Side-chain swaps in a minibinder against a DUF5615 family PIN-like protein

The binder covers a surface of helices and loops where arginines and a histidine lie beside leucines and an isoleucine, with acidic residues nearby. This surface belongs to a DUF5615 family PIN-like protein from uncultured Jannaschia sp., and the sequence used may be one domain of it. All structures and binding effects described here are computed, and none is measured in a laboratory.

Target sequence: MKLLFDQNLGHRLPLRLADLFPGSTQVRLIDLDRAPDTDIWENAAQEGFAIATRDVDLAEIATLRGAPPLVVWLRGGNSSTAAVEAALRARYVDIVAAEESGAACVEVWW

Starting binder, 78 residues: MIREVISRFREYGFELIDLSAPDMVFVFRIPEGDSVEKVARKAERVKRYYRRRGWDVLYQIDMKRGKLVVLVEPVGAQ

Here is the predicted structure of the unmutated complex.
């Protein structure tokens, strides 16, 4: 599965996580960094991304509209790129299971 | 080292279109007409150049958007 990272997450994440999440990118890299959350959500559905975000608004869209796409909602306090990378690696199996089950949202805590 | 990386990739026809300096992530425009194989060969030459100098170069080729995304970090960075 591949992730679309919101603009508030470190730009290194797609490249550092390419072993588990090949084809991942960041909204700035596909010119969606100024787009409304609903456009980001719709693009992810069309292009086959799950969305990785800290933004409650994207998690709320997932609740209202359902999957796809899955929203991976990052709830940890430490927002460093290293902490986010480690959390996504630690929860990889749970994230894949959530996508396979058709879940709208999976919360990732650390 | 940011200017040096920009100049190194420009030697292969990659022009910078975006930069995240805190992350050392560079976005280059892929020359029109280059195949994905040609882009990869060029990027691998730059990767080897920096690896010998203690730096890892990671890259992702987006042929659909004509972008080469590059991360530069010290070897063994975590």
């Amino acid at each position: 599965m591949k992730l679309l990272f919101d603009q508030n997450l470190g730009h290194r994440l797609p490249l550092r996580l390419a072993d588990l999440f090949p084809g991942s990118t960041q909204v700035r890299l596909i010119d969606l960094d100024r787009a409304p959350d609903t456009d980001i959500w719709e693009n992810a559905a069309q292009e086959g991304f799950a969305i990785a975000t800290r933004d409650v608004d994207l998690a709320e869209i997932a609740t209202l509209r359902g999957a796809p796409p899955l929203v991976v909602w990052l709830r940890g306090g430490n927002s460093s790129t290293a902490a986010v990378e480690a959390a996504l690696r630690a929860r990889y199996v749970d994230i894949v299971a959530a996508e396979e089950s058709g879940a709208a949202c999976v919360e990732v805590w650390w | 080292m940011i200017r040096e990386v920009i100049s190194r990739f420009r030697e292969y026809g990659f022009e910078l279109i975006d930069l995240s300096a805190p992350d050392m992530v560079f976005v280059f425009r892929i020359p029109e007409g280059d195949s994905v194989e040609k882009v990869a060969r060029k990027a691998e030459r730059v990767k080897r150049y920096y690896r010998r100098r203690g730096w890892d170069v990671l890259y992702q080729i987006d042929m659909k958007r004509g972008k080469l995304v590059v991360l530069v970090e010290p070897v063994g960075a975590q």

Each step swaps binder residues in the current lead, which is the best design so far, and compares the variant with that lead. The starting binder is the first lead.

Step 1 makes D23A and E73P, and computed binding goes down sharply. In the lead, the binder's loop residue D23 hydrogen-bonds to the backbone of target H11 and forms a salt bridge with target R12, while binder E73 pairs with target R16. The swaps remove both acids and put proline, which lacks a backbone NH, into a strand. Either could matter, but the variant cannot be placed reliably on the target.

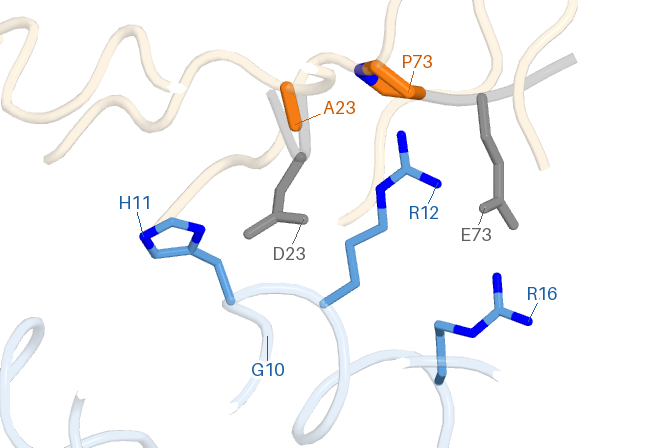
D23A and E73P beside target H11, R12 and R16, with old side chains gray, new ones orange and target residues blue. Each close-up shows one of several predicted models, with close polar atoms joined by dashes; a bond that most other predictions lack is treated as absent in the text.

Step 2 combines D23T with A43V and scores below the lead. The variant's position on the target is again uncertain. Binder A43 sits in the second helix and has no lasting contact with the target, so suspicion falls on threonine at 23, which cannot reproduce aspartate's charge pairing with target R12.

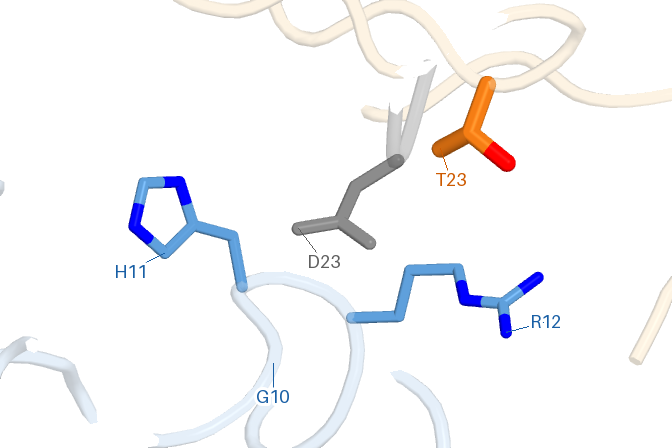
D23T near target G10, H11 and R12, with the variant overlaid on the lead's pose.

In step 3, D18E and L19R are predicted to weaken binding. On the binder's first strand, D18 forms a salt bridge with target R28, whereas the longer glutamate only grazes it. Neither residue at binder position 19 engages the target consistently. The bridge may depend on reach as well as charge, although the added arginine could also repel target R28.

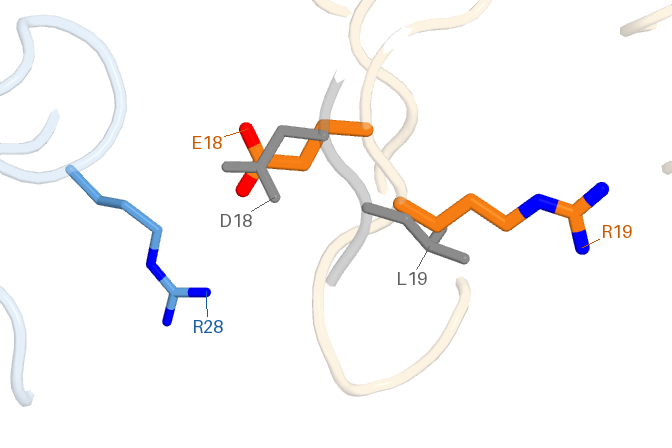
D18E and L19R with target R28.

Step 4 introduces L19W, Y59S, V69Y and E73M, and the predicted effect is strongly negative. In the lead, binder V69 rests against target L29, binder Y59 brushes target L15, and binder E73 bridges to target R16. The swaps redistribute bulk across three strands and remove that acid. With no dependable model of the complex, their effects cannot be separated.

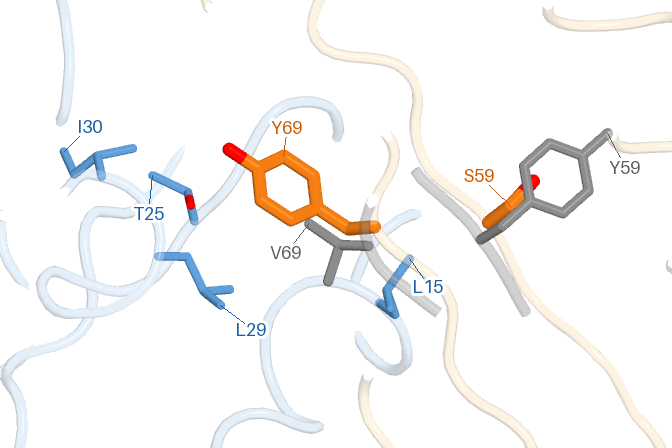
V69Y and Y59S near target L15, T25, L29 and I30.

Step 5 tries L58V and V69T, and computed binding goes down. The smaller valine at 58, on the third strand, still lies against target L15. Threonine at 69, on the fourth, only skims target L15 and L29, while binder V27 picks up contact with that L29. A hydroxyl probably suits these leucines less well than a methyl does, though the shorter residue at 58 may contribute.

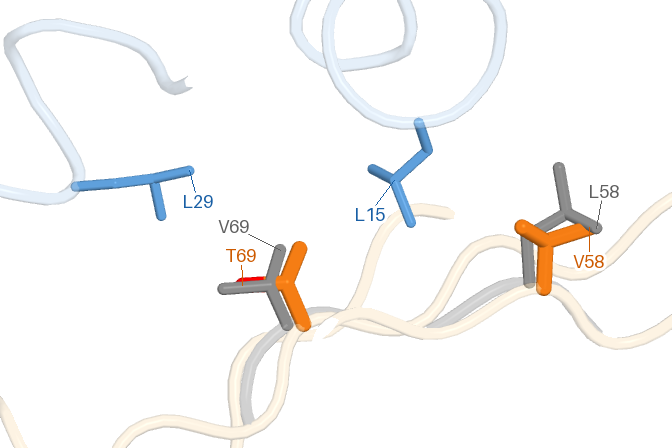
V69T and L58V with target L15 and L29.

With S20R and Q60S, step 6 scores far below the lead. Binder S20 had hydrogen-bonded to target H11, and binder Q60 to the backbone of target S24. The variant has no well-defined placement, but a long, positive side chain at 20 is plausibly a poor fit so close to target R28.

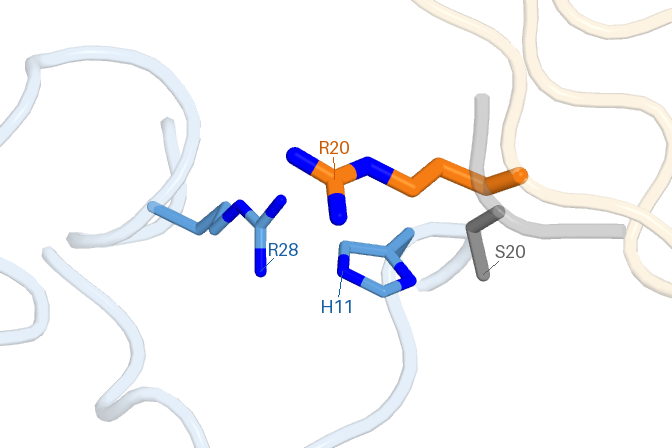
S20R with target H11 and R28.

Step 7 makes V25I and E73I, which are predicted to be very harmful. Binder V25, on the second strand, fits against target H11 and R12, where an extra carbon may cause crowding. Isoleucine at 73 offers no polar group to target R16. Both explanations are tentative, since the complex is not modelled reliably.

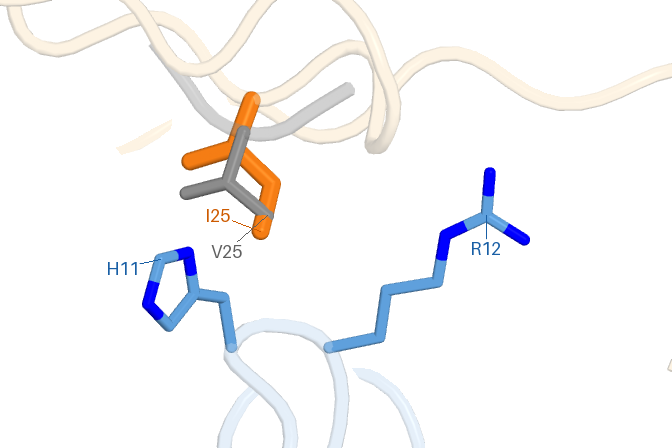
V25I with target H11 and R12.

Step 8 brings in D23Q, V69M, E73W and Q78N, and computed binding falls steeply. The acids that paired with target R12 and R16 are both gone, a longer side chain replaces the valine against target L29, and the binder's last residue, which had brushed target R16, is shortened. Losing the acids is a plausible cause, but the variant's arrangement on the target is unresolved.

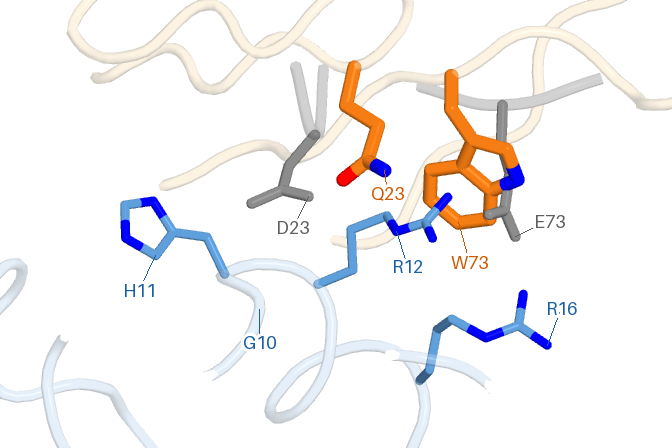
D23Q and E73W near target H11, R12 and R16, with the variant overlaid on the lead's pose.

In step 9, E11R and E73Q are predicted to strengthen binding. Binder position 11, in the first helix, has no sustained target contact before or after. At 73, the salt bridge to target R16 becomes a hydrogen bond from glutamine's neutral amide. That arginine apparently does not need a charged partner, although the contacts do not explain the gain and E11R may share in it. Both swaps enter the current lead.

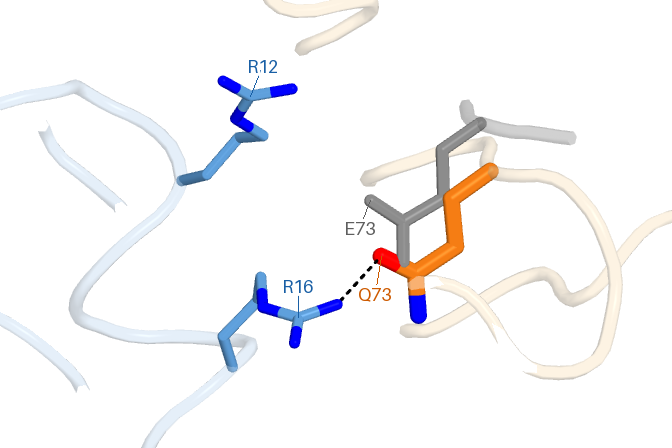
E73Q with target R12 and R16.

Step 10 pairs Q60S with R65Y and is predicted to be harmless, with no clear gain, so neither swap is kept. Serine at 60 loses the hydrogen bond to the backbone of target S24 and just reaches target L15. Tyrosine in the loop at 65 leans on target I30 as arginine did, and binder V27 gains contact with target L29. This tolerance of Q60S points to S20R as the likelier problem in step 6.

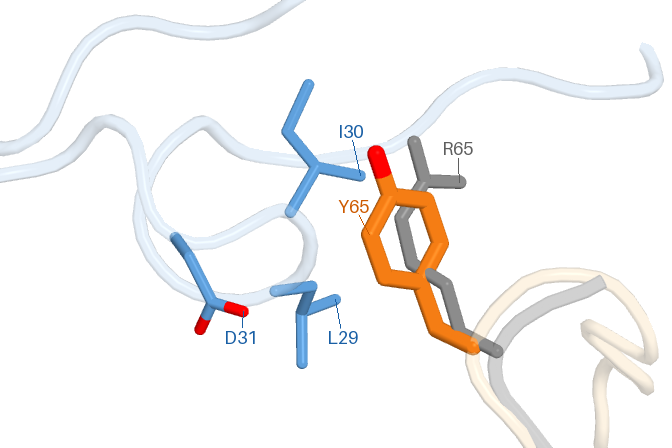
R65Y with target L29, I30 and D31.

Step 11 makes S20I and Q78A, and computed binding goes up. Isoleucine gives up serine's hydrogen bond but lies against both target H11 and target R28, and binder D23 gains a hydrogen bond to that histidine. Position 78 only brushes target R16 in either form. Binder V69 loosens from target L29, and the backbone of binder A77 loses a hydrogen bond to target R16. Nonpolar contact with the histidine ring and the arginine's carbon chain may outweigh these losses. Both swaps are carried forward.

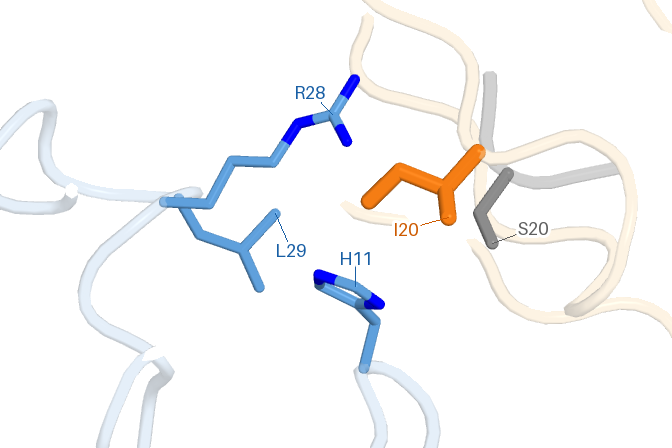
S20I with target H11, R28 and L29.

Step 12 tests V69E and Q73E and scores far below the current lead. Glutamate at 69 sits loosely by target L15, T25 and L29, mostly nonpolar surroundings with no compensating charge. Glutamate at 73 forms salt bridges with target R12 and R16, but binder D23 loses its bridge to that R12, and binder K67 loses its bridge to target D31. The new charges may therefore disturb existing pairings.

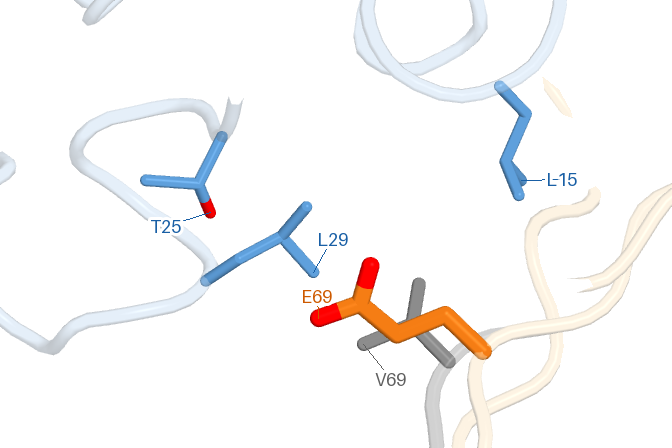
V69E with target L15, T25 and L29.

Step 13 combines L19Q, K64R, K67R and V69Y, with a large negative predicted effect. The arginines keep the lysines' salt bridges, 64 with target E47 and 67 with target D31. Tyrosine at 69 lies against target L29 and hydrogen-bonds to its backbone. Position 19 loses a faint touch on target R28, and binder D23 shifts its close contact from target R12 to H11. These contacts do not account for so large a drop.

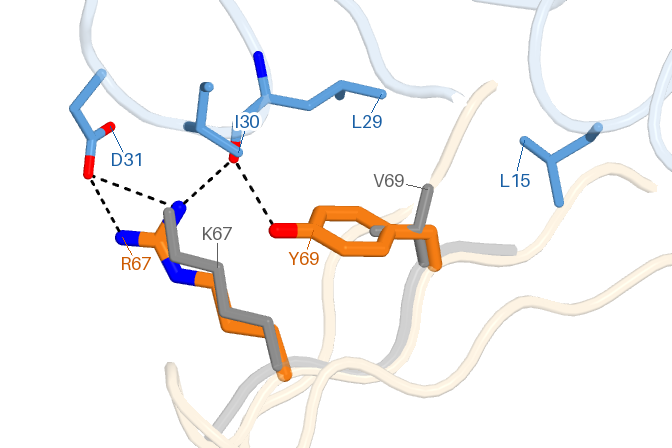
K67R and V69Y with target L15, L29, I30 and D31.

In step 14, I17V and Q73E are predicted to be harmful. Binder position 17, on the first strand, stays out of the interface. Glutamate at 73 restores the salt bridge to target R16, while binder K67 loses its hydrogen bond to the backbone of target L29. A charge pair is not necessarily preferable to a neutral hydrogen bond, possibly because charged groups cost more to pull away from water.

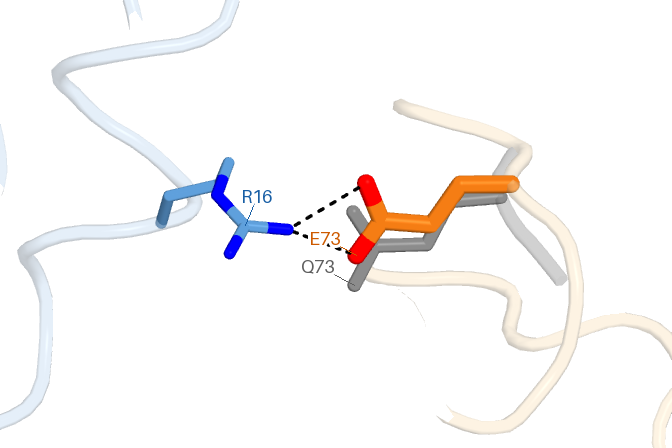
Q73E with target R16.

Step 15 makes V70F and Q73E, and computed binding goes down by a wide margin. Binder V70 had grazed target L15, while phenylalanine makes no lasting target contact and may strain the binder's own fold. As in step 12, glutamate at 73 engages target R12 and R16, and binder D23 loses its salt bridge, suggesting competition for the same arginine. Binder V25 and L71 also lose contact with target R12 and R16, respectively.

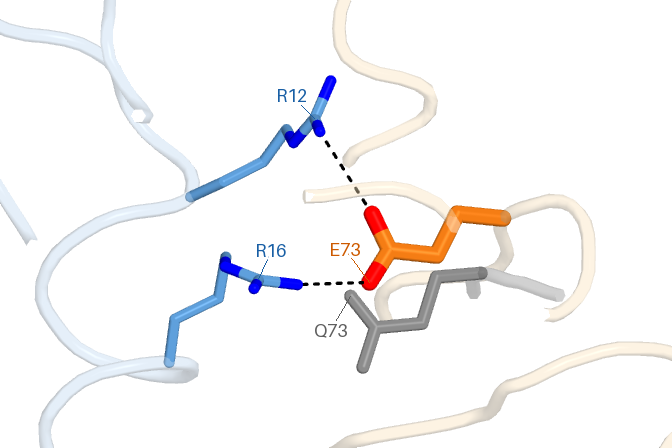
Q73E with target R12 and R16.

Step 16 introduces D18S, D23P, V25I and L71Q, which are predicted to weaken binding greatly. The swaps remove the acids paired with target R28 and R12 and enlarge the valine against target H11. They also put a polar amide in place of binder L71, which spans target R12, L15 and R16. The variant cannot be positioned with confidence, and no single swap can be blamed.

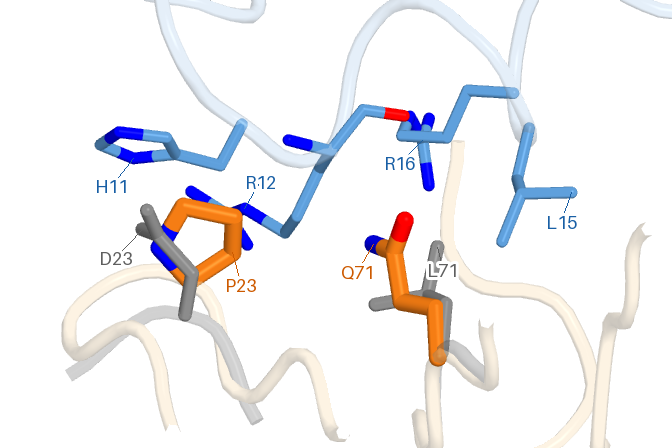
L71Q and D23P near target H11, R12, L15 and R16, with the variant overlaid on the lead's pose.

Step 17 introduces I17V, L19A, K38E and V75I, and the predicted effect is positive. Binder positions 17, 38 and 75 have no persistent target contact, and alanine at 19 skims target R28 as leucine did. Binder Q60 gains contact with target G23, while binder K67 loses its hydrogen bond to the backbone of target L29. These changes offer little explanation, so the benefit may be indirect. All four swaps are kept, and the presence of I17V makes Q73E the likelier cause of the drop in step 14.

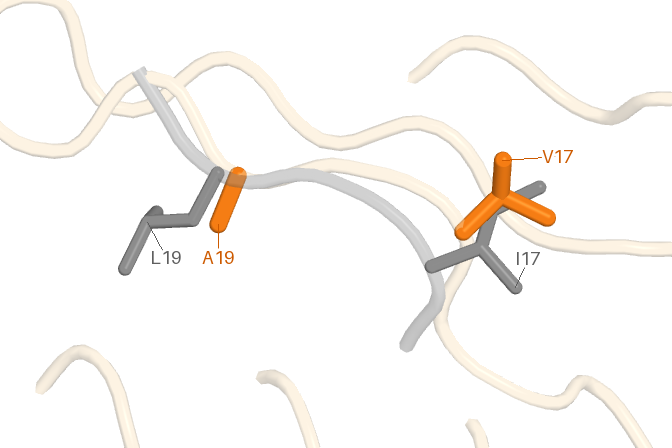
Close-up of L19A and I17V, with no target residue near enough to be drawn.

The step 17 design is the best overall. It carries E11R, I17V, L19A, S20I, K38E, E73Q, V75I and Q78A, scores far above the starting binder, and has a confidently predicted interface.

Final binder: MIREVISRFRRYGFELVDAIAPDMVFVFRIPEGDSVEEVARKAERVKRYYRRRGWDVLYQIDMKRGKLVVLVQPIGAA

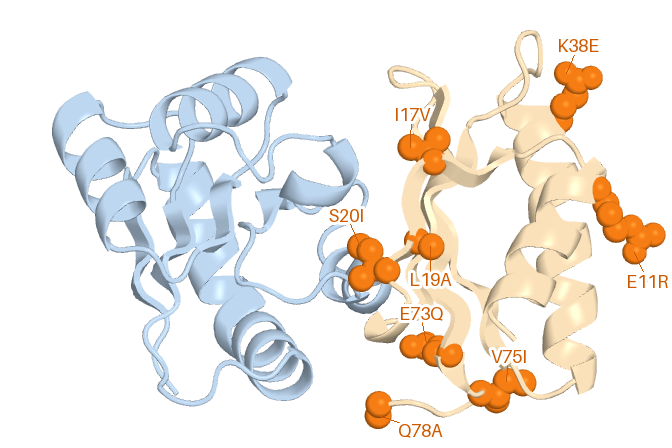
The whole final complex, with the target pale blue, the binder pale orange and side chains that differ from the start as orange spheres.

For this target, the predictions favor nonpolar side chains flanked by precisely placed polar ones. Binder L58 and L71 cover target L15, with the latter also lying along target R12 and R16. Binder V25 fits against target H11 and R12, and binder I20 against target H11 and R28. Aspartate is favored at 18, for its salt bridge to target R28, and at 23, where it hydrogen-bonds to target H11 and lies against target R12. Neutral glutamine at 73 suits target R16, and lysines at 64 and 67 complement target E47 and D31. Binder Q60, by target G23 and S24, and binder R65, on target I30, appear more flexible in what they accept.

The predictions argue against replacing binder D23, lengthening D18 or V25, placing arginine at 20, returning glutamate to 73, or exchanging V69 for a polar, charged or bulky residue. Each of these was tested only alongside other swaps, so they are trends in computed binding and not isolated effects.